# Designing a minibinder for histidinol-phosphate aminotransferase

The target is a bacterial histidinol-phosphate aminotransferase.

Target sequence: MGYAIARPDIIDAMNRVREPFNVNSVAQAAALAALQDQEHLRRAVELNRQGLEYFYQHFERLGLSYVRSEANCVMVDLGRDSQPVFQALLRKGVIVRTGHIFGLPTYLRITTGKPEENERFICALEEVLQA

Starting binder sequence: SNEAYYAKAFKELSEEALEESASEETTKYVIRAGFYFLGFMALLEEVENNPNLSEKEKEKYIKEIEKYIEELLKAMREYVEELKHH

Backbone model:
């Protein structure tokens, strides 16, 4: 059970600084496999894919640059300090993260959720950006 | 575990890489490395808070995960050094 959490091939991929690798999806799959819930895993993966595509479509509509993701979250560039936007979203009950830990202070990091949560985020973001 | 220490080290290396090169390539690298980092931090939390693991098992898995975090930070350090000599 424990060895499903982290795999040696993940470490090898990380030493290749130029090759993309989806560590969050692999780590999540290993953790869920250790909990023996394979059907929940398949649904979570599909919901994540749909959520990311939903975000990409709306970021493009809003004229925002983003980095496509193989994980359960996405980084979007607001083109301005993300801290005030983070605070405004929080006041609307929408919880995101900033890119400051990545050294990217104009970025937000958004985790995909249920479709209604994704819609709430996009609506709130649009309201904040228009104010 | 040394989660705050690791978070600080990751942030400093990310900022140093972006300071050396503000290219799209460096930004994508930092984001990808950051997703690896966050994945390992999530694994640490899962192990530390897992009621089905003995203290001996927790110590073993935490040690393994911390080894992976240290390898990630080492790779980032090497990447930063590569950028400086470019």
């Amino acid at each position: 059970m424990g060895y499903a959490i982290a795999r040696p091939d993940i470490i090898d991929a990380m030493n290749r600084v130029r090759e993309p690798f989806n560590v969050n999806s692999v780590a999540q799959a290993a953790a869920l496999a250790a909990l023996q819930d394979q059907e929940h895993l398949r649904r979570a993966v599909e919901l994540n894919r749909q959520g990311l595509e939903y975000f990409y479509q709306h970021f493009e509509r809003l004229g925002l640059s983003y980095v496509r993701s193989e994980a359960n979250c996405v980084m979007v560039d607001l083109g301005r300090d993300s801290q005030p936007v983070f605070q405004a979203l929080l006041r609307k009950g929408v919880i995101v993260r900033t890119g400051h830990i990545f050294g990217l202070p104009t970025y937000l990091r958004i985790t995909t959720g249920k479709p209604e949560e994704n819609e709430r985020f996009i609506c709130a973001l649009e309201e904040v950006l228009q104010a | 575990s040394n989660e705050a220490y690791y978070a600080k080290a990751f942030k400093e290396l990310s900022e140093e890489a972006l300071e050396e090169s503000a290219s799209e390539e460096t930004t994508k690298y930092v984001i990808r490395a950051g997703f690896y980092f966050l994945g390992f931090m999530a694994l640490l939390e899962e192990v530390e808070n897992n009621p089905n693991l003995s203290e001996k098992e927790k110590e073993k898995y935490i040690k393994e995960i911390e080894k992976y975090i240290e390898e990630l930070l080492k790779a980032m350090r090497e990447y930063v050094e590569e950028l400086k000599h470019h």

All structures and binding effects here are computed estimates that experiments would have to confirm.

## 1. K28T and I31L

Q: In which direction do the binder substitutions K28T and I31L push predicted binding?

A: Sharply downward, and no reliable pose emerges. In the starting design, both sit on helix 2: K28 grazes target V67, while I31 rests against target V67, M75 and L104. Leucine is just as hydrophobic but branches differently, so it may fit that patch poorly, though K28T could also be responsible.

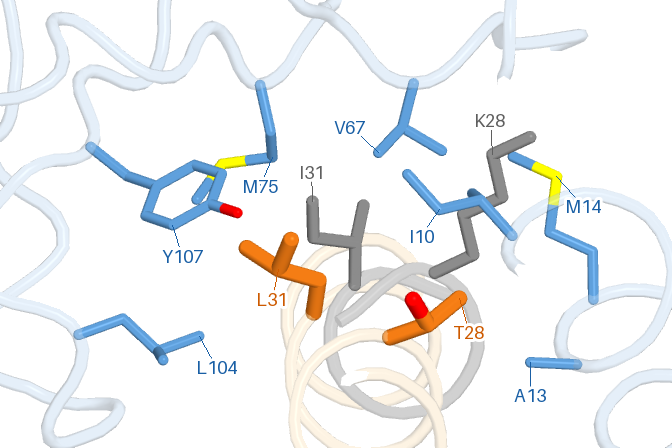
I31L and K28T near target V67, M75 and L104, with old side chains gray, new ones orange and target residues blue. Each close-up shows one of several predicted models, with close polar atoms joined by dashes; the text counts only contacts that most of the models share.

## 2. K11T

Q: Could you tell me whether K11T, on binder helix 1, is likely to hurt the interaction?

A: No, it should help. Lysine packs against target I101; threonine keeps that contact and adds a hydrogen bond to the same residue's backbone, plausibly anchoring the helix. The pose shifts, and binder F35 gains target V74. This becomes the working design.

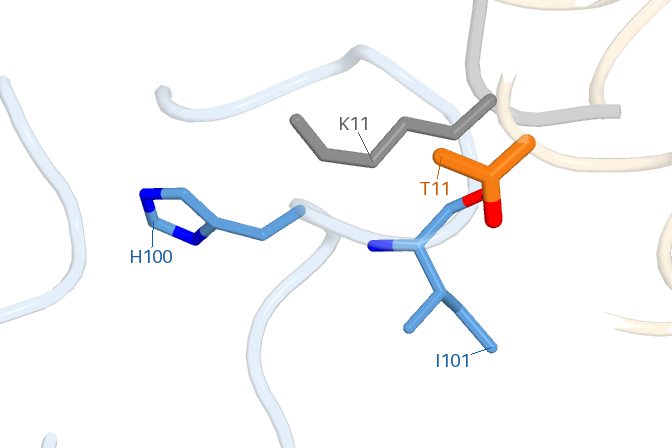
K11T beside target H100 and I101.

## 3. T27I and Y68H

Q: Is the variant with T27I and Y68H worth pursuing?

A: Yes, it is predicted to bind better. Binder position 27, on helix 2, touches target L104 before and after, and isoleucine offers that leucine a wholly nonpolar partner. On helix 3, Y68 touches target P20, whereas histidine finds no lasting contact in the shifted pose. We cannot divide the credit, and both join the working design.

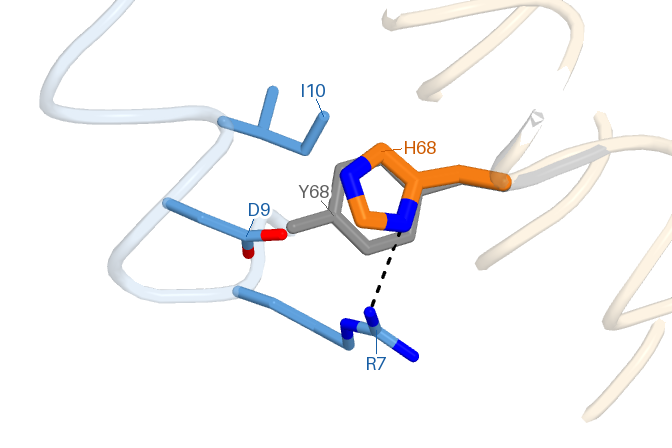
Y68H with target R7, D9 and I10.

## 4. L38E

Q: Would you expect L38E, on binder helix 2, to destabilise the complex?

A: Yes, the modelled complex is less stable. Glutamate keeps leucine's contacts with target F102 and R109 and adds a salt bridge to R109. The pose shifts, bringing binder Y36 against target F21. Why a loss despite these gains? Stripping water from a charge beside F102 may cost more than the bridge repays. L38 stays.

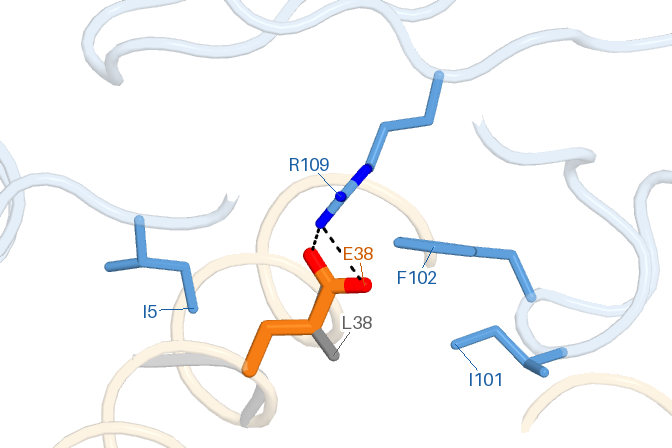
L38E near target F102 and R109.

## 5. S14L

Q: Does S14L, on binder helix 1, reduce affinity?

A: Yes, predicted affinity falls steeply, with no dependable placement of the binder. The small serine lies against target F102. Leucine might seem a natural partner for an aromatic ring, but there is probably no room for it.

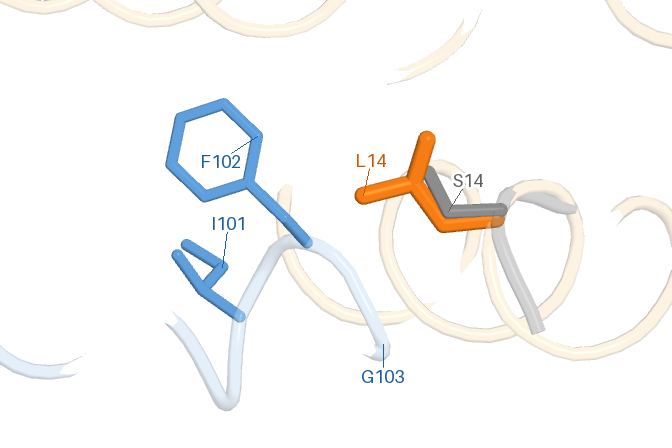
S14L beside target I101, F102 and G103.

## 6. L72Y

Q: Briefly: L72Y and binding?

A: Essentially no predicted effect, although the pose is different. Neither side chain at this position on binder helix 3 holds a steady target contact, so the ring has little apparent to contribute. The working design keeps leucine.

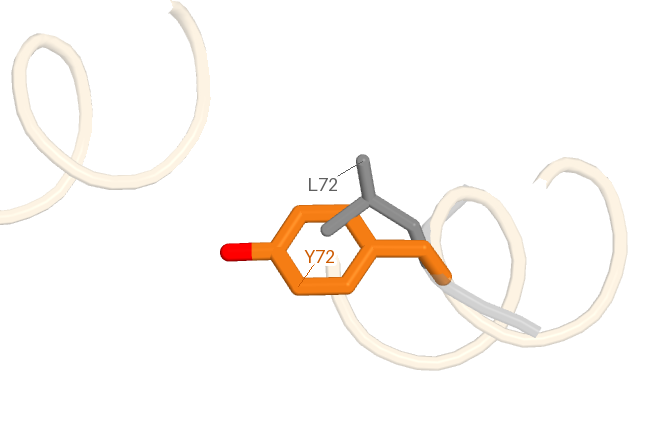
L72Y, with no target residue close enough to draw.

## 7. I31W and N50W

Q: Which way do I31W and N50W move predicted binding?

A: Far downward, leaving no trustworthy pose. Binder I31 fits against target V67, M75 and L104, where tryptophan may be too bulky. Binder N50 lies in a loop without a stable target contact. That makes position 31 the likelier cause, though the pair cannot prove it.

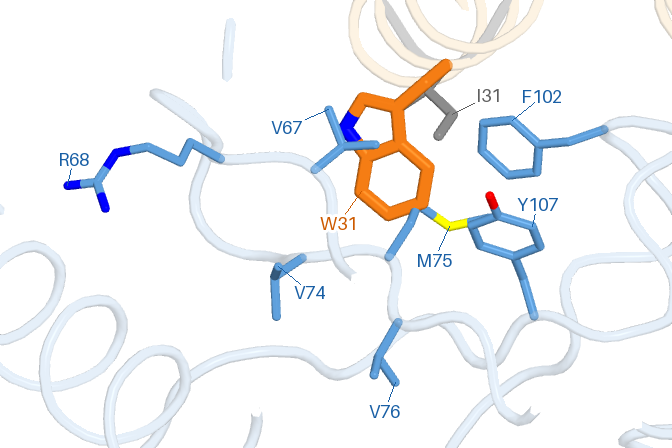
I31W among target V67, M75, F102 and Y107.

## 8. F10Q and K28Y

Q: Are F10Q and K28Y likely to hurt the interaction?

A: Yes, the predicted damage is severe, and the binding geometry becomes uncertain. F10, on binder helix 1, covers target I101 and F102, a greasy surface that polar glutamine would probably match poorly. Binder K28 only brushes target V67, but a tyrosine there could also interfere.

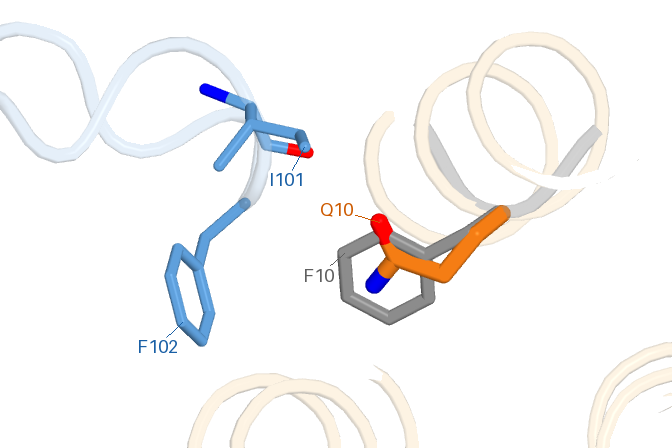
F10Q next to target I101 and F102.

## 9. I27E and V30I

Q: Does the variant with I27E and V30I deserve pursuit?

A: No, it is expected to bind much worse. On binder helix 2, position 27 still touches target L104 and gains a hydrogen bond to target Y107, while position 30 still touches target F102. However, the pose shifts and binder F35 loses F102. A charge against L104, extra bulk against F102, or both may outweigh the new bond.

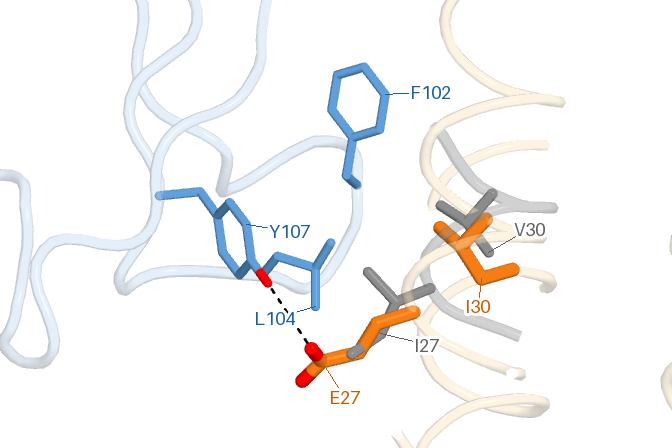
I27E and V30I with target F102, L104 and Y107.

## 10. F35L

Q: Would you expect F35L to destabilise the complex?

A: Yes, computed stability drops. F35, on binder helix 2, spans target A71, C73, V74, M75 and F102. In the shifted pose, leucine merely skims target S69, C73 and F102. Hydrophobicity alone seems insufficient without the ring's reach, so F35 stays.

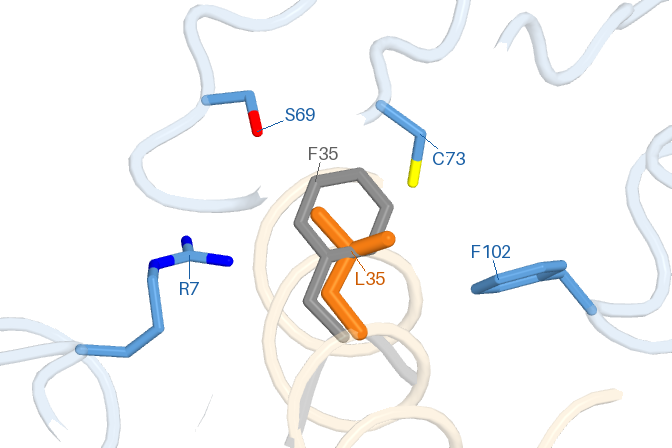
F35L near target S69, C73 and F102.

## 11. F35Q and Y61H

Q: Do F35Q and Y61H reduce affinity?

A: Yes, predicted affinity falls greatly, and no convincing pose remains. Glutamine puts a polar amide where binder F35 covers the largely nonpolar patch around target C73, M75 and F102. Y61, on binder helix 3, has no steady target contact here, so suspicion falls mainly on F35Q.

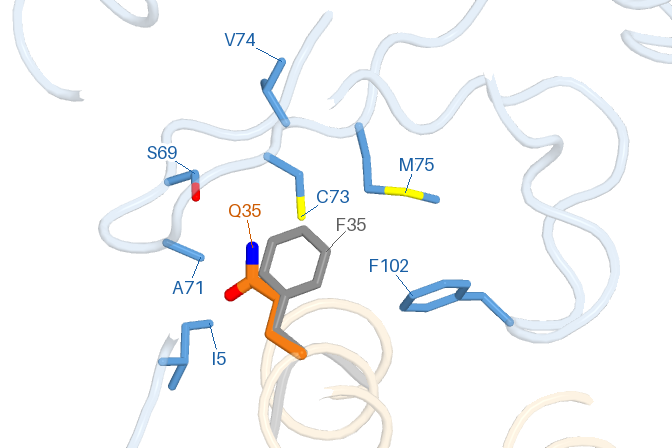
F35Q with target A71, C73, V74, M75 and F102.

## 12. F10R and E71Q

Q: Briefly: F10R with E71Q, and binding?

A: Heavily impaired in the prediction, with the pose unresolved. Arginine replaces the binder ring lying on target I101 and F102 with a flexible, charged chain. E71, on binder helix 3, makes no regular target contact, so losing the ring is the more plausible explanation.

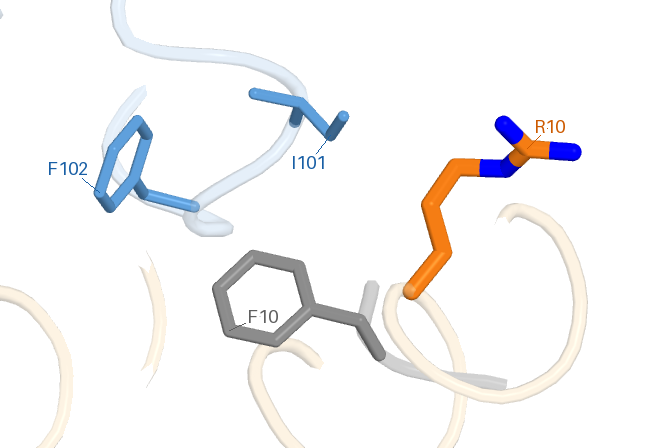
F10R beside target I101 and F102.

## 13. F10Y and I27L

Q: In which direction do F10Y and I27L push predicted binding?

A: Steeply downward, without a credible pose. Both look conservative: one adds a hydroxyl to the binder ring on target I101 and F102, and the other moves a branch in the side chain on target L104. Either site may demand a precise fit, but the contacts do not explain so large a loss.

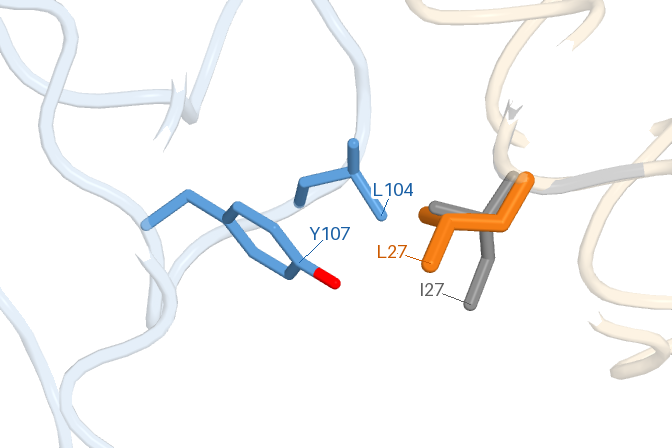
I27L near target L104 and Y107.

## 14. A7T and Y36A

Q: Could you say whether A7T and Y36A are likely to hurt the interaction?

A: No, together they should help. Position 7, on binder helix 1, has no steady target contact either way. On helix 2, Y36 touches target I5, whereas alanine meets target F21 and V23. As the pose shifts, binder Y29 and R32 gain target F21, and binder F35 gains target R109. Removing bulk may let the helix settle against F21, although A7T could contribute. Both enter the working design.

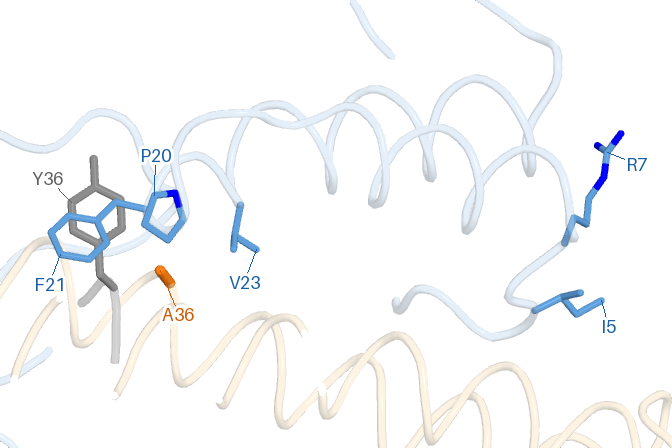
Y36A with target I5, F21 and V23.

## 15. A33V and F40L

Q: Is the variant with A33V and F40L worth pursuing?

A: Not for binding, which is predicted to stay about the same. On binder helix 2, A33 touches target F21, and F40 touches target M14 and V23; neither replacement keeps a steady contact. The pose shifts, and binder Y29 and L72 also lose F21. The contacts leave it unclear why this costs so little. The working design is unchanged.

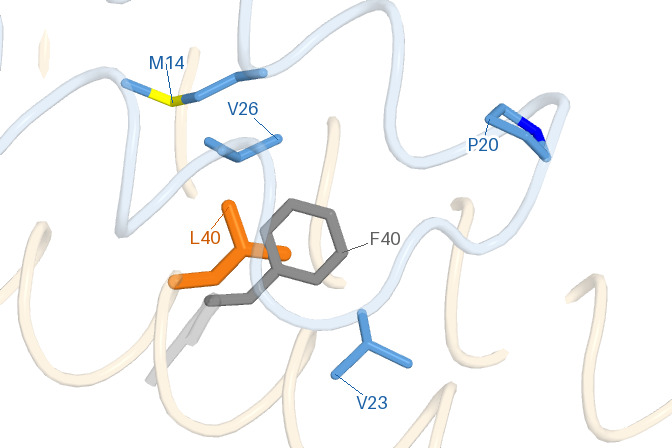
F40L near target M14, P20 and V23.

## 16. L38K and V47Y

Q: Would you expect L38K and V47Y to destabilise the complex?

A: Yes, strongly, according to the model, which finds no firm pose. Binder L38 packs on target F102 and R109, so lysine would bring charge to the ring and might repel the arginine. Binder V47, also on helix 2, only grazes target A6, but a bulky tyrosine there may share the blame.

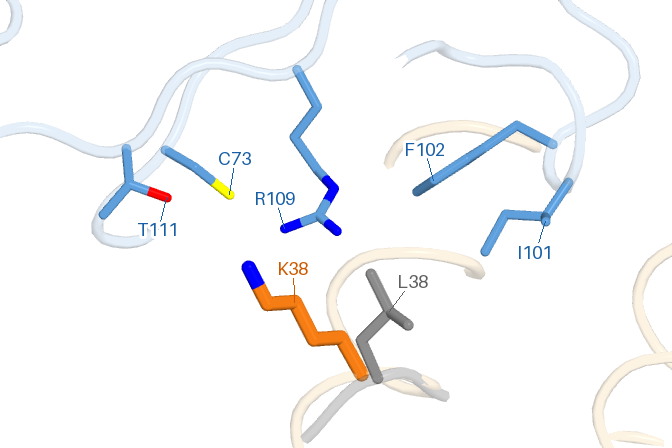
L38K with target C73, F102 and R109.

## 17. Y29F and F35W

Q: Do Y29F and F35W reduce affinity?

A: Yes, predicted affinity decreases. Position 29, on binder helix 2, loses target F21. Tryptophan at 35 keeps target C73, M75, F102 and R109, trading A71 for V74. The pose shifts, and binder K28, R32 and L38 lose target V67, F21 and R109, respectively. The larger ring may displace the helix, though the missing hydroxyl at 29 could matter too.

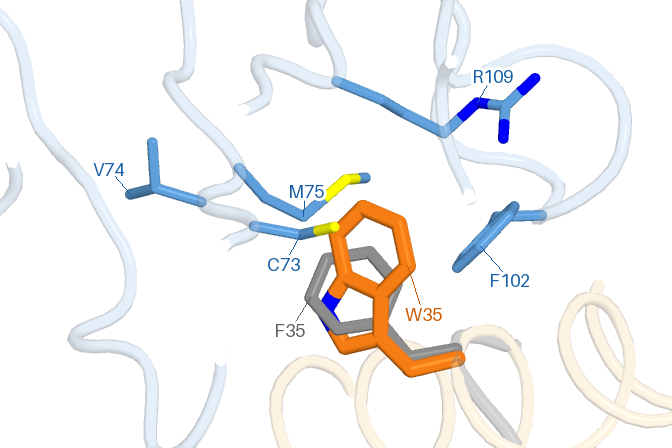
F35W among target C73, V74, M75, F102 and R109.

## What this target wants

The best design overall is design 14, carrying A7T, K11T, T27I, Y36A and Y68H. It is predicted to bind far better than the starting design, with a confidently modelled interface.

Final binder sequence: SNEAYYTKAFTELSEEALEESASEETIKYVIRAGFAFLGFMALLEEVENNPNLSEKEKEKYIKEIEKHIEELLKAMREYVEELKHH

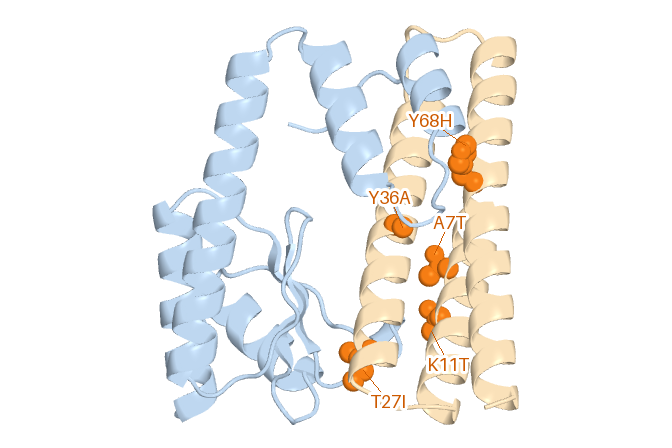
The final complex, with the target pale blue, the binder pale orange and side chains changed from the start as orange spheres.

The predictions favor closely fitted, mostly nonpolar packing around target F102, which binder F10, S14, V30, F35 and L38 surround. They favor phenylalanine at binder position 35, a small residue at 14, leucine at 38, and threonine at 11 to hydrogen-bond with the backbone of target I101. F10 and the isoleucines at 27 and 31, both against target L104, also look worth keeping, though that evidence comes from paired substitutions.

Near target F21 and V23, the predictions favor alanine at binder position 36, tested only alongside A7T. Binder positions 33, 40 and 72 appear more tolerant.

What they disfavor is extra bulk at binder positions 14 and probably 31, and charge on the nonpolar contacts at 38 and probably 10 and 27. A new salt bridge or hydrogen bond is no guarantee of better predicted binding when it comes at the expense of a hydrophobic side chain.